# Reshaping a nanobody against a DUF3024 protein

The surface this nanobody covers is built around a β-strand, with a helix and loop residues nearby. It belongs to a DUF3024 domain-containing protein from Betaproteobacteria, and it offers a mix of backbone groups, nonpolar side chains and acidic ones.

Target sequence: MAVARLPSLLKPANPLVSERELTRRRIARALGERKRYRYVKPAVTTTEEGWLITSPCCSRNVDPDGGVIDIARLSRHEGEWSLLARDASRSGWLIHATATRLEALLKILCEDEERVFWP

Starting nanobody: QVQLVETGGGLVQAGGSLRLSCAASGNSYFFNRMGWFRQAPGKQRELVAAIDGKGSTTYADSVKGRFTISRDNTKGSVYLQMNSLKPEDTAVYYCAAFFSISDSVKKPYWGRGTQVTVSS

Predicted complex (target, then binder):
Amino acid sequence: MAVARLPSLLKPANPLVSERELTRRRIARALGERKRYRYVKPAVTTTEEGWLITSPCCSRNVDPDGGVIDIARLSRHEGEWSLLARDASRSGWLIHATATRLEALLKILCEDEERVFWP
Amino acid sequence: QVQLVETGGGLVQAGGSLRLSCAASGNSYFFNRMGWFRQAPGKQRELVAAIDGKGSTTYADSVKGRFTISRDNTKGSVYLQMNSLKPEDTAVYYCAAFFSISDSVKKPYWGRGTQVTVSS
Repeated sequence: MAVARLPSLLKPANPLVSERELTRRRIARALGERKRYRYVKPAVTTTEEGWLITSPCCSRNVDPDGGVIDIARLSRHEGEWSLLARDASRSGWLIHATATRLEALLKILCEDEERVFWP
Repeated sequence: QVQLVETGGGLVQAGGSLRLSCAASGNSYFFNRMGWFRQAPGKQRELVAAIDGKGSTTYADSVKGRFTISRDNTKGSVYLQMNSLKPEDTAVYYCAAFFSISDSVKKPYWGRGTQVTVSS
């Protein structure tokens, strides 16, 4: 029963588009504008905990069915954003960075200077 | 390079208490927030408690009233007093310390973890 809310002072709410869907679109747009890792075709899915970024596996030898791999997760809690990377040791997720602005984390994800996200 | 070392984990009966400690080596770093996370097998790592340099605290709903976080800024240490432990508290407990790397971005350093097992 969660209801997305938009500030009434900024513009009329669009009742057909939730805040979570607007955020998904912002993430997808940033990924589409990335300059690196263009050989990957990522998808962004809304989840209960936030947003999941996935990509088709680039090698059928790794996944004979051409499966989907997890790239990153994003979440928001109490006004702060978190970017999560896969935890290789437990098949889970660990906070890689947090920020007050989503765009700061999207820059980190898209550049991936530490090479922790993209295949 | 910062290392976080947790101590104080162990086996305890339900209703019992444990006190976790975490110290940062290389005390030249300033931490914005320190805290404790936990991870049970097959589950995601979750926040338990956090404290900033001004002493402001945050707790997971499941531990409010039972756990108390505190911090010694002089030593760069953080502590978790865990009272009224339940089997559901069984997990590996990780110390975390967050550093600012820019105006808006922080990154965590993680300890290696300490096992807490609460028997029924």

All structures here are computed, and every verdict on binding comes from a prediction about the interface, not from a measurement. Residues are numbered sequentially along each chain, without an antibody numbering scheme.

At the start, the nanobody's third binding loop, CDR3, lies along the target strand. Its Ser104 and Lys106 form backbone hydrogen bonds with target Thr100 and Thr98. Binder Lys107 rests against target His96 and Ala97 and makes a salt bridge to Glu114. Binder Phe98 and Pro108 touch target Ile95, while Val105 meets target Ile108. From the framework, Phe37, Gln44 and Arg45 contact target Ile95, Trp93 and Leu94, respectively.

A script picks the changes. Each mutant is made from, and compared with, the best design so far, called the baseline.

## Phe98→Pro/Ser104→Pro

What do two new prolines do to CDR3? The mutant scores about level with the baseline, which stays in place. Binder residue 98 moves from target Ile95 to His96 and Ala97, and residue 104 loses its backbone bond to target Thr100. The nanobody sits in a different pose, so the tie does not show that the original arrangement tolerates proline.

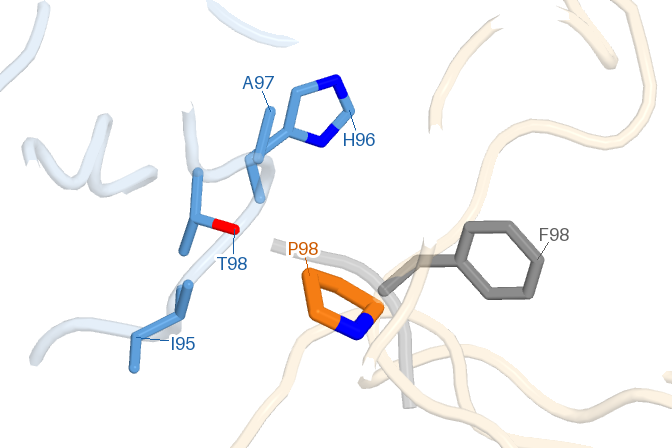
Phe98→Pro near target Ile95 to Thr98, with the old binder laid onto the new pose, the old side chain gray, the new one orange and target residues blue. Throughout, dashed lines are the polar contacts of just the one model drawn; the text counts only contacts that most of the models share.

## Phe98→Tyr/Lys107→Arg

How does a pair of conservative swaps fare? It scores far below the baseline. The original residues touch target Ile95, His96, Ala97 and Glu114, but the mutant cannot be placed reliably. Although ring and charge both remain, there are no new contacts to tell us which change is responsible.

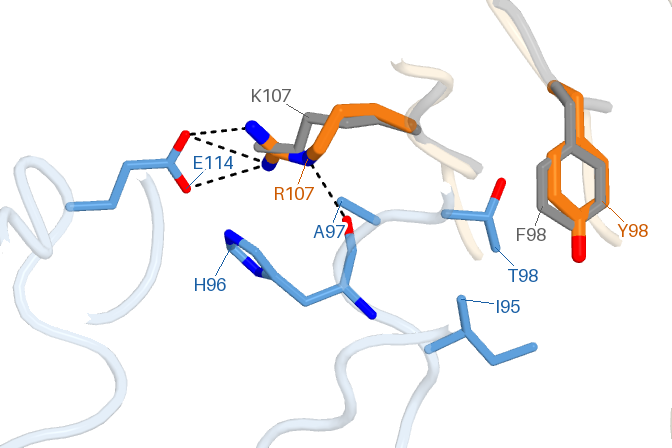
Phe98→Tyr/Lys107→Arg beside target Ile95, His96, Ala97 and Glu114.

## Phe98→Tyr/Ser104→Pro

What if the tyrosine comes with a proline at 104? By the model, this mutant is much less likely to bind. No dependable pose replaces the one in which these positions meet target Ile95 and Thr100. It differs from the double proline mutant only at 98, so tyrosine does much worse than proline in this setting.

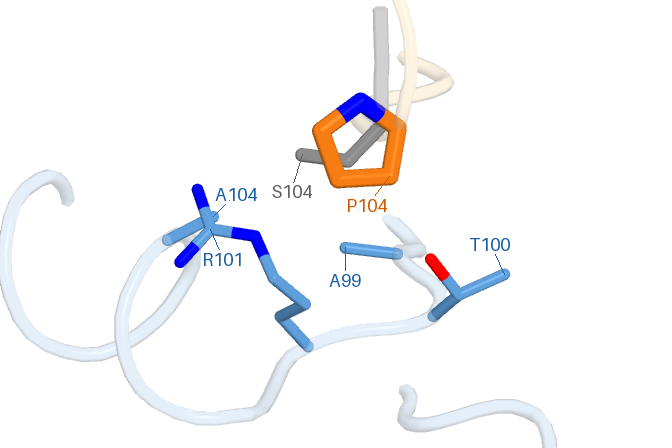
Ser104→Pro with target Ala99, Thr100, Arg101 and Ala104.

## Ser104→Tyr/Lys107→Gln

What about a ring at 104 and a neutral amide at 107? Together they are expected to hurt badly. Glutamine cannot reproduce lysine's salt bridge to target Glu114, and tyrosine adds bulk where serine bonds to the backbone of target Thr100. Either could matter, but the mutant's placement is too uncertain to say.

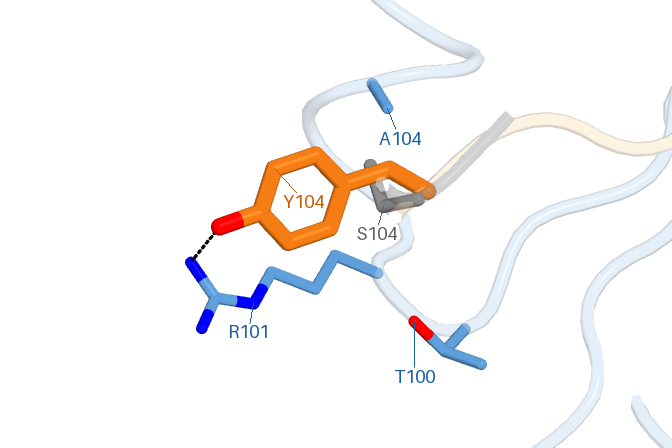
Ser104→Tyr near target Thr100, Arg101 and Ala104.

## Lys107→Ser/Pro108→Glu

How does the loop respond to serine and glutamate side by side? The mutant lands far below the baseline, without a trustworthy pose. It gives up both the lysine that pairs with target Glu114 and the proline that leans on target Ile95. Trading positive for negative charge near Glu114 is a plausible problem, though the changes are not separated.

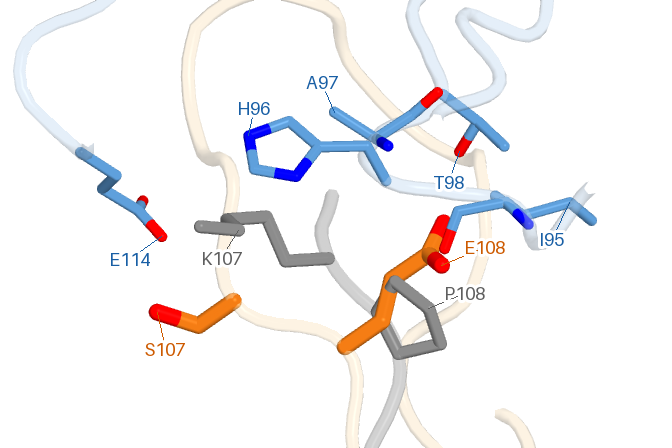
Lys107→Ser/Pro108→Glu laid onto the earlier design's pose, with target Ile95 to Thr98 and Glu114.

## Phe98→Ser

Can a small polar residue stand in for phenylalanine? This change alone is expected to hurt greatly. The ring that lies against target Ile95 is gone, and the prediction settles on no convincing arrangement. Position 98 probably needs nonpolar bulk, either to cover the target or to support the loop.

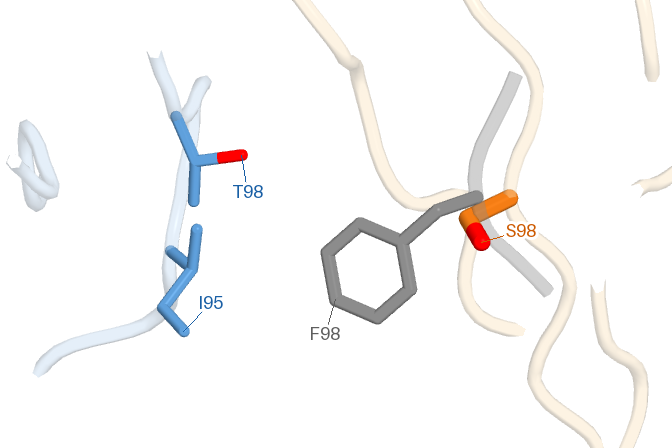
Phe98→Ser beside target Ile95 and Thr98.

## Ser104→Gly/Lys106→Ser

What happens when two CDR3 side chains shrink? The mutant scores above the baseline, and both changes carry forward. Gly104 and Ser106 keep the bonds to target Thr100 and Thr98, which run backbone to backbone and need no long side chain. Elsewhere, binder Arg33 in CDR1 gains a salt bridge to target Glu80, while binder Val105 leaves target Ile108. The smaller residues may let the nanobody settle differently, but neither can be credited alone.

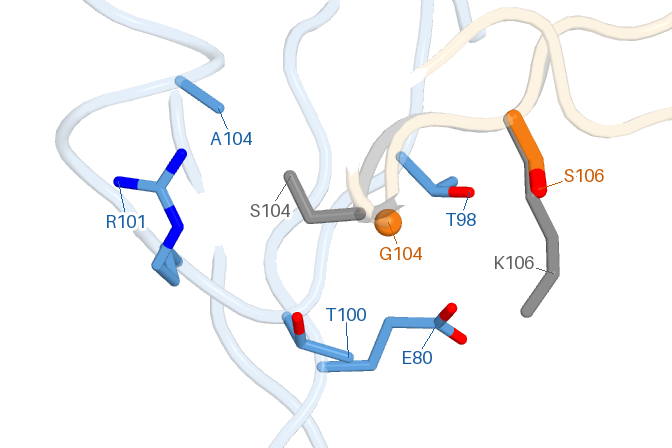
Ser104→Gly/Lys106→Ser with target Glu80, Thr98 and Thr100.

## Phe98→Tyr/Ser106→Gly

What comes of tyrosine at 98 with glycine at 106? Binding becomes much less likely, by the model. In the baseline these positions meet target Ile95 and Thr98, whereas the mutant has no reliable placement. Tyr98 has now fared poorly with three different partners, which casts suspicion on it without isolating it.

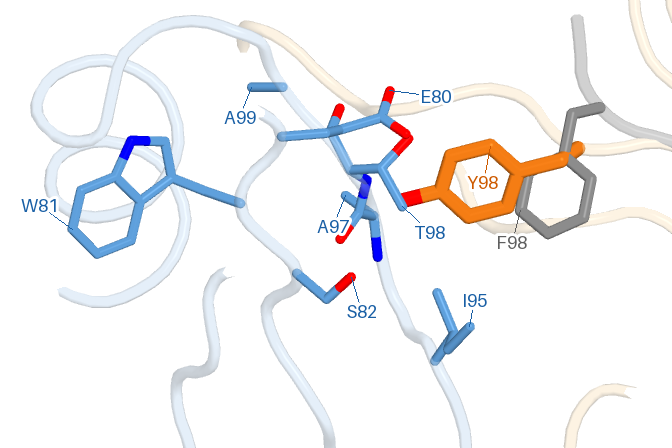
Phe98→Tyr, with the mutant laid onto the earlier design's pose, near target Glu80, Ile95 and Thr98.

## Lys107→Arg

What does arginine at 107 do on its own? It is expected to make little difference, and the baseline keeps lysine. Arginine, also long and positive, preserves the contacts with target His96 and Ala97 and the salt bridge to Glu114. It adds a hydrogen bond to the His96 backbone, while binder Gln44 loses touch with target Gly92. This tolerance hints that tyrosine is the trouble in Phe98→Tyr/Lys107→Arg, although the backgrounds differ.

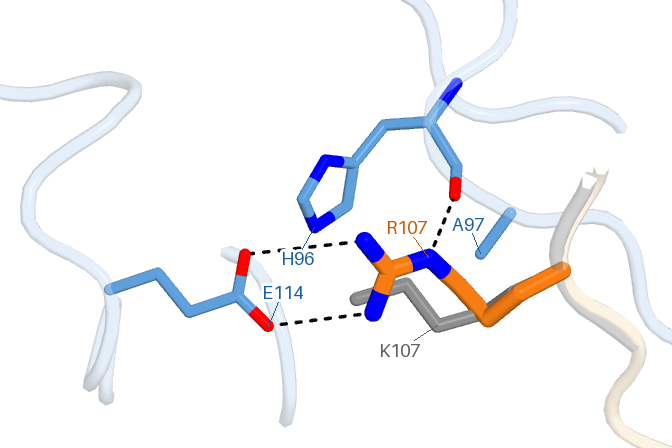
Lys107→Arg against target His96, Ala97 and Glu114.

## Ser106→Ala/Lys107→Leu

Do nonpolar residues suit the middle of this stretch? The pair scores far below the baseline. Ala106 retains the backbone bond to target Thr98. Leu107 still touches target Ala97 but loses His96 and the Glu114 salt bridge, while binder Pro108 picks up a contact with His96. The missing charge is the likeliest cause, though alanine may contribute.

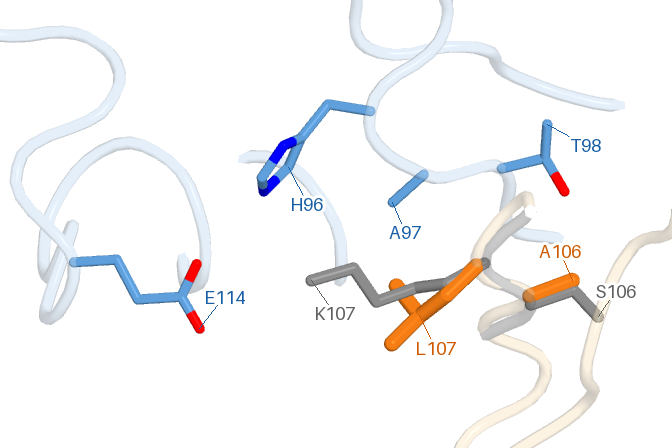
Ser106→Ala/Lys107→Leu with target His96, Ala97, Thr98 and Glu114.

## Phe98→Trp/Ser106→Arg

How do larger side chains fare at 98 and 106? They are expected to hurt considerably. Arg106 keeps the backbone bond to target Thr98 and adds a salt bridge to Glu80, and binder Val105 regains target Ile108. However, Trp98 only grazes target Thr98, where phenylalanine sits against Ile95. Binder Gly104 also loses its bond to target Thr100, and Gln44 its contact with target Gly92. A new charge pair apparently cannot make up for a disturbed fit.

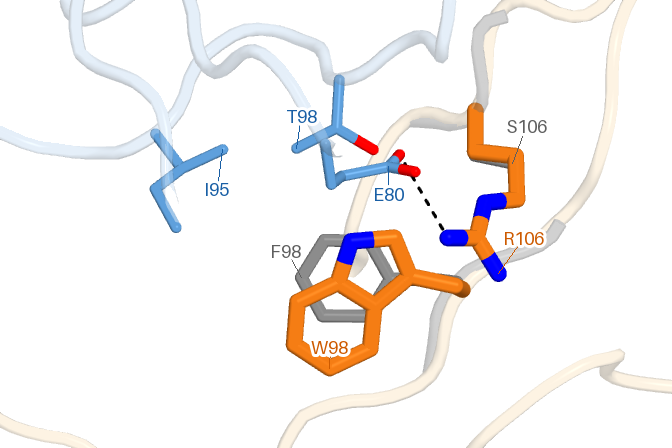
Phe98→Trp/Ser106→Arg near target Glu80, Ile95 and Thr98.

## Ser106→Gly

Does position 106 need a side chain? Without one, the mutant is far less likely to bind, by the model. Its backbone bond to target Thr98 survives and binder Val105 reaches target Ile108. Yet binder Gln44 and Gly104 lose their hydrogen bonds to target Trp93 and Thr100, and binder Lys107 slips off target His96. Glycine's flexibility may loosen a segment that needs to stay extended. This change could also account for the Phe98→Tyr/Ser106→Gly result without any effect from tyrosine.

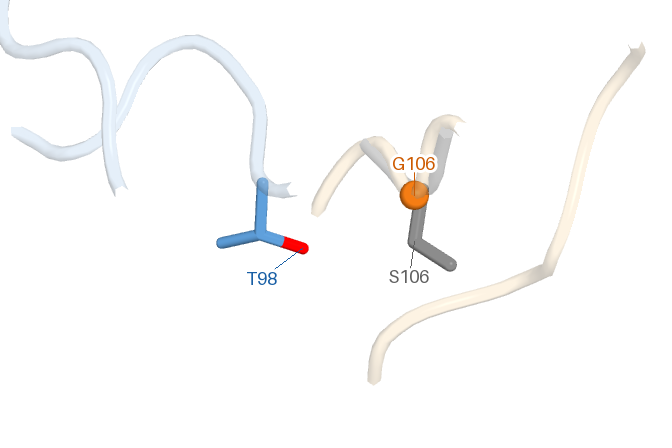
Ser106→Gly opposite target Thr98.

## Pro108→Val

What follows when valine replaces the proline at 108? The change is expected to help, and it joins the baseline. Val108 keeps the contact with target Ile95, adds one with His96 and forms a backbone hydrogen bond with that histidine. Unlike proline, valine has a backbone NH and favors β-strands, so it plausibly extends the pairing with the target.

Binder Trp110, in the framework, now rests on target Leu94 and bonds to the Ile95 backbone. In exchange, binder Gln44 loses its contact with target Gly92 and its bond to Trp93, and binder Phe98 leaves target Ile95.

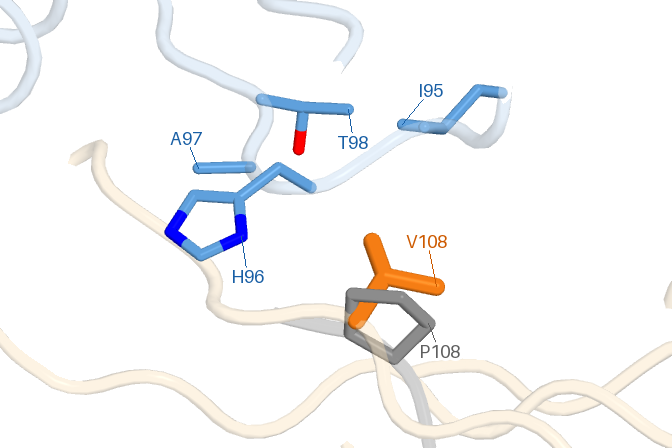
Pro108→Val alongside target Ile95, His96, Ala97 and Thr98.

## Phe31→Ile/Lys107→Arg

What if arginine at 107 comes with a change in CDR1? This mutant scores above the baseline and takes its place. Arg107 keeps lysine's contacts with target His96 and Glu114 and again adds a hydrogen bond to the His96 backbone. Binder residue 31 has no stable contact with the target before or after. Arginine alone is neutral in an earlier background and isoleucine is never tested alone, so the contacts do not settle where the gain comes from.

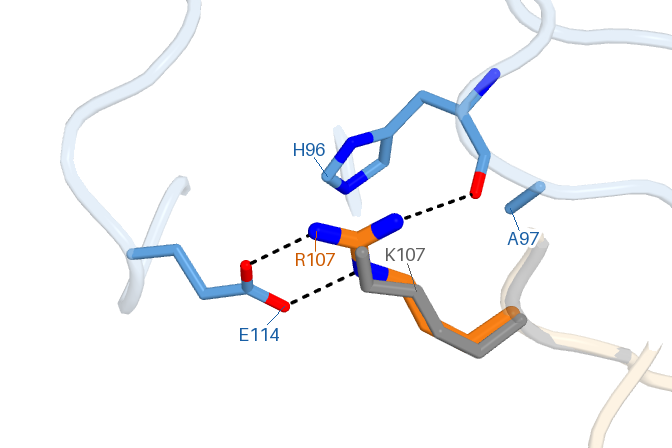
Lys107→Arg with target His96, Ala97 and Glu114.

## Phe98→Leu/Val105→Trp

What is the effect of removing a ring at 98 and adding one at 105? The mutant falls far below the baseline. Where valine touches target Ala99, Trp105 spreads over Ala97, Ala99 and Ile108. But Leu98 only brushes target Thr98, which phenylalanine lies against, and binder Arg33 loses its salt bridge to target Glu80. Either change might be disturbing the wider fit.

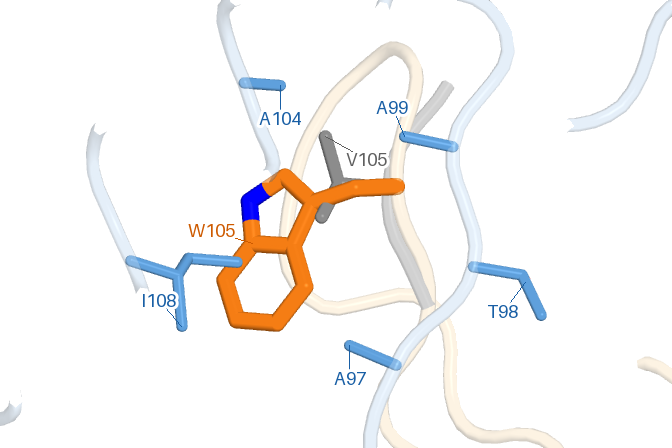
Val105→Trp among target Ala97, Ala99, Ala104 and Ile108.

## Val105→Asn

Can position 105 take a polar residue of similar size? The change is expected to hurt, so valine stays. Both residues touch target Ala99, so the contacts alone do not explain the drop. Asparagine may pay a price for shedding water beside a methyl group that offers no hydrogen bond in return.

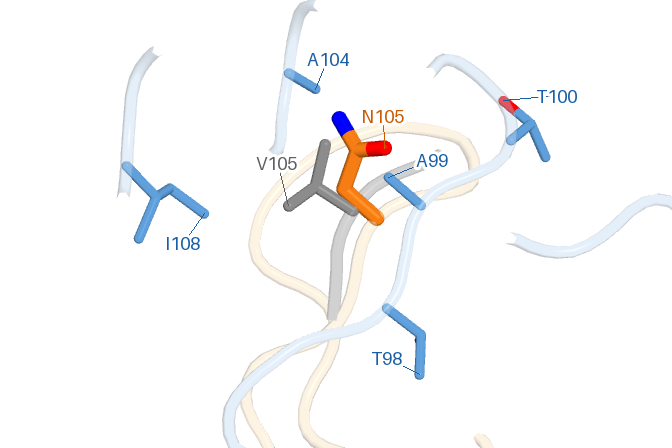
Val105→Asn near target Ala99, Ala104 and Ile108.

## The final design

The best design is the Phe31→Ile/Lys107→Arg mutant, whose full set of changes is Phe31→Ile/Ser104→Gly/Lys106→Ser/Lys107→Arg/Pro108→Val. It scores far above the starting nanobody, and its interface is predicted with confidence.

Final sequence: QVQLVETGGGLVQAGGSLRLSCAASGNSYFINRMGWFRQAPGKQRELVAAIDGKGSTTYADSVKGRFTISRDNTKGSVYLQMNSLKPEDTAVYYCAAFFSISDGVSRVYWGRGTQVTVSS

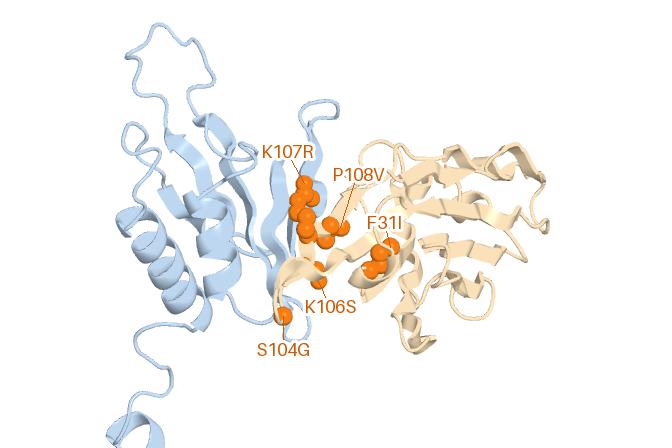
The final complex, with the target pale blue, the binder pale orange and the side chains that differ from the start as orange spheres.

## What this target wants from a binder

The predictions favor a CDR3 that pairs with the target's strand, backbone to backbone: binder 104 with target Thr100, 106 with Thr98 and 108 with His96. Glycine at 104 and serine at 106 work well as a pair, and strand-friendly valine is preferred to proline at 108.

Around that pairing, they favor a long, positive side chain at binder 107 for target Glu114, with binder Arg33 meeting target Glu80. Nonpolar contacts complete the modelled interface: binder Phe98 on target Thr98, Val105 on Ala99, Val108 on Ile95 and Trp110 on Leu94 and Ile95. Binder Arg45 also leans on target Leu94.

The clearest things to avoid are serine at 98, asparagine at 105 and glycine at 106, each predicted to hurt on its own. Evidence from paired changes also argues against removing the charge at 107 or replacing Phe98 with tyrosine, tryptophan or leucine. Larger residues at 105 or 106 can add local contacts, but the mutants carrying tryptophan or arginine there lose others and are expected to bind much less well.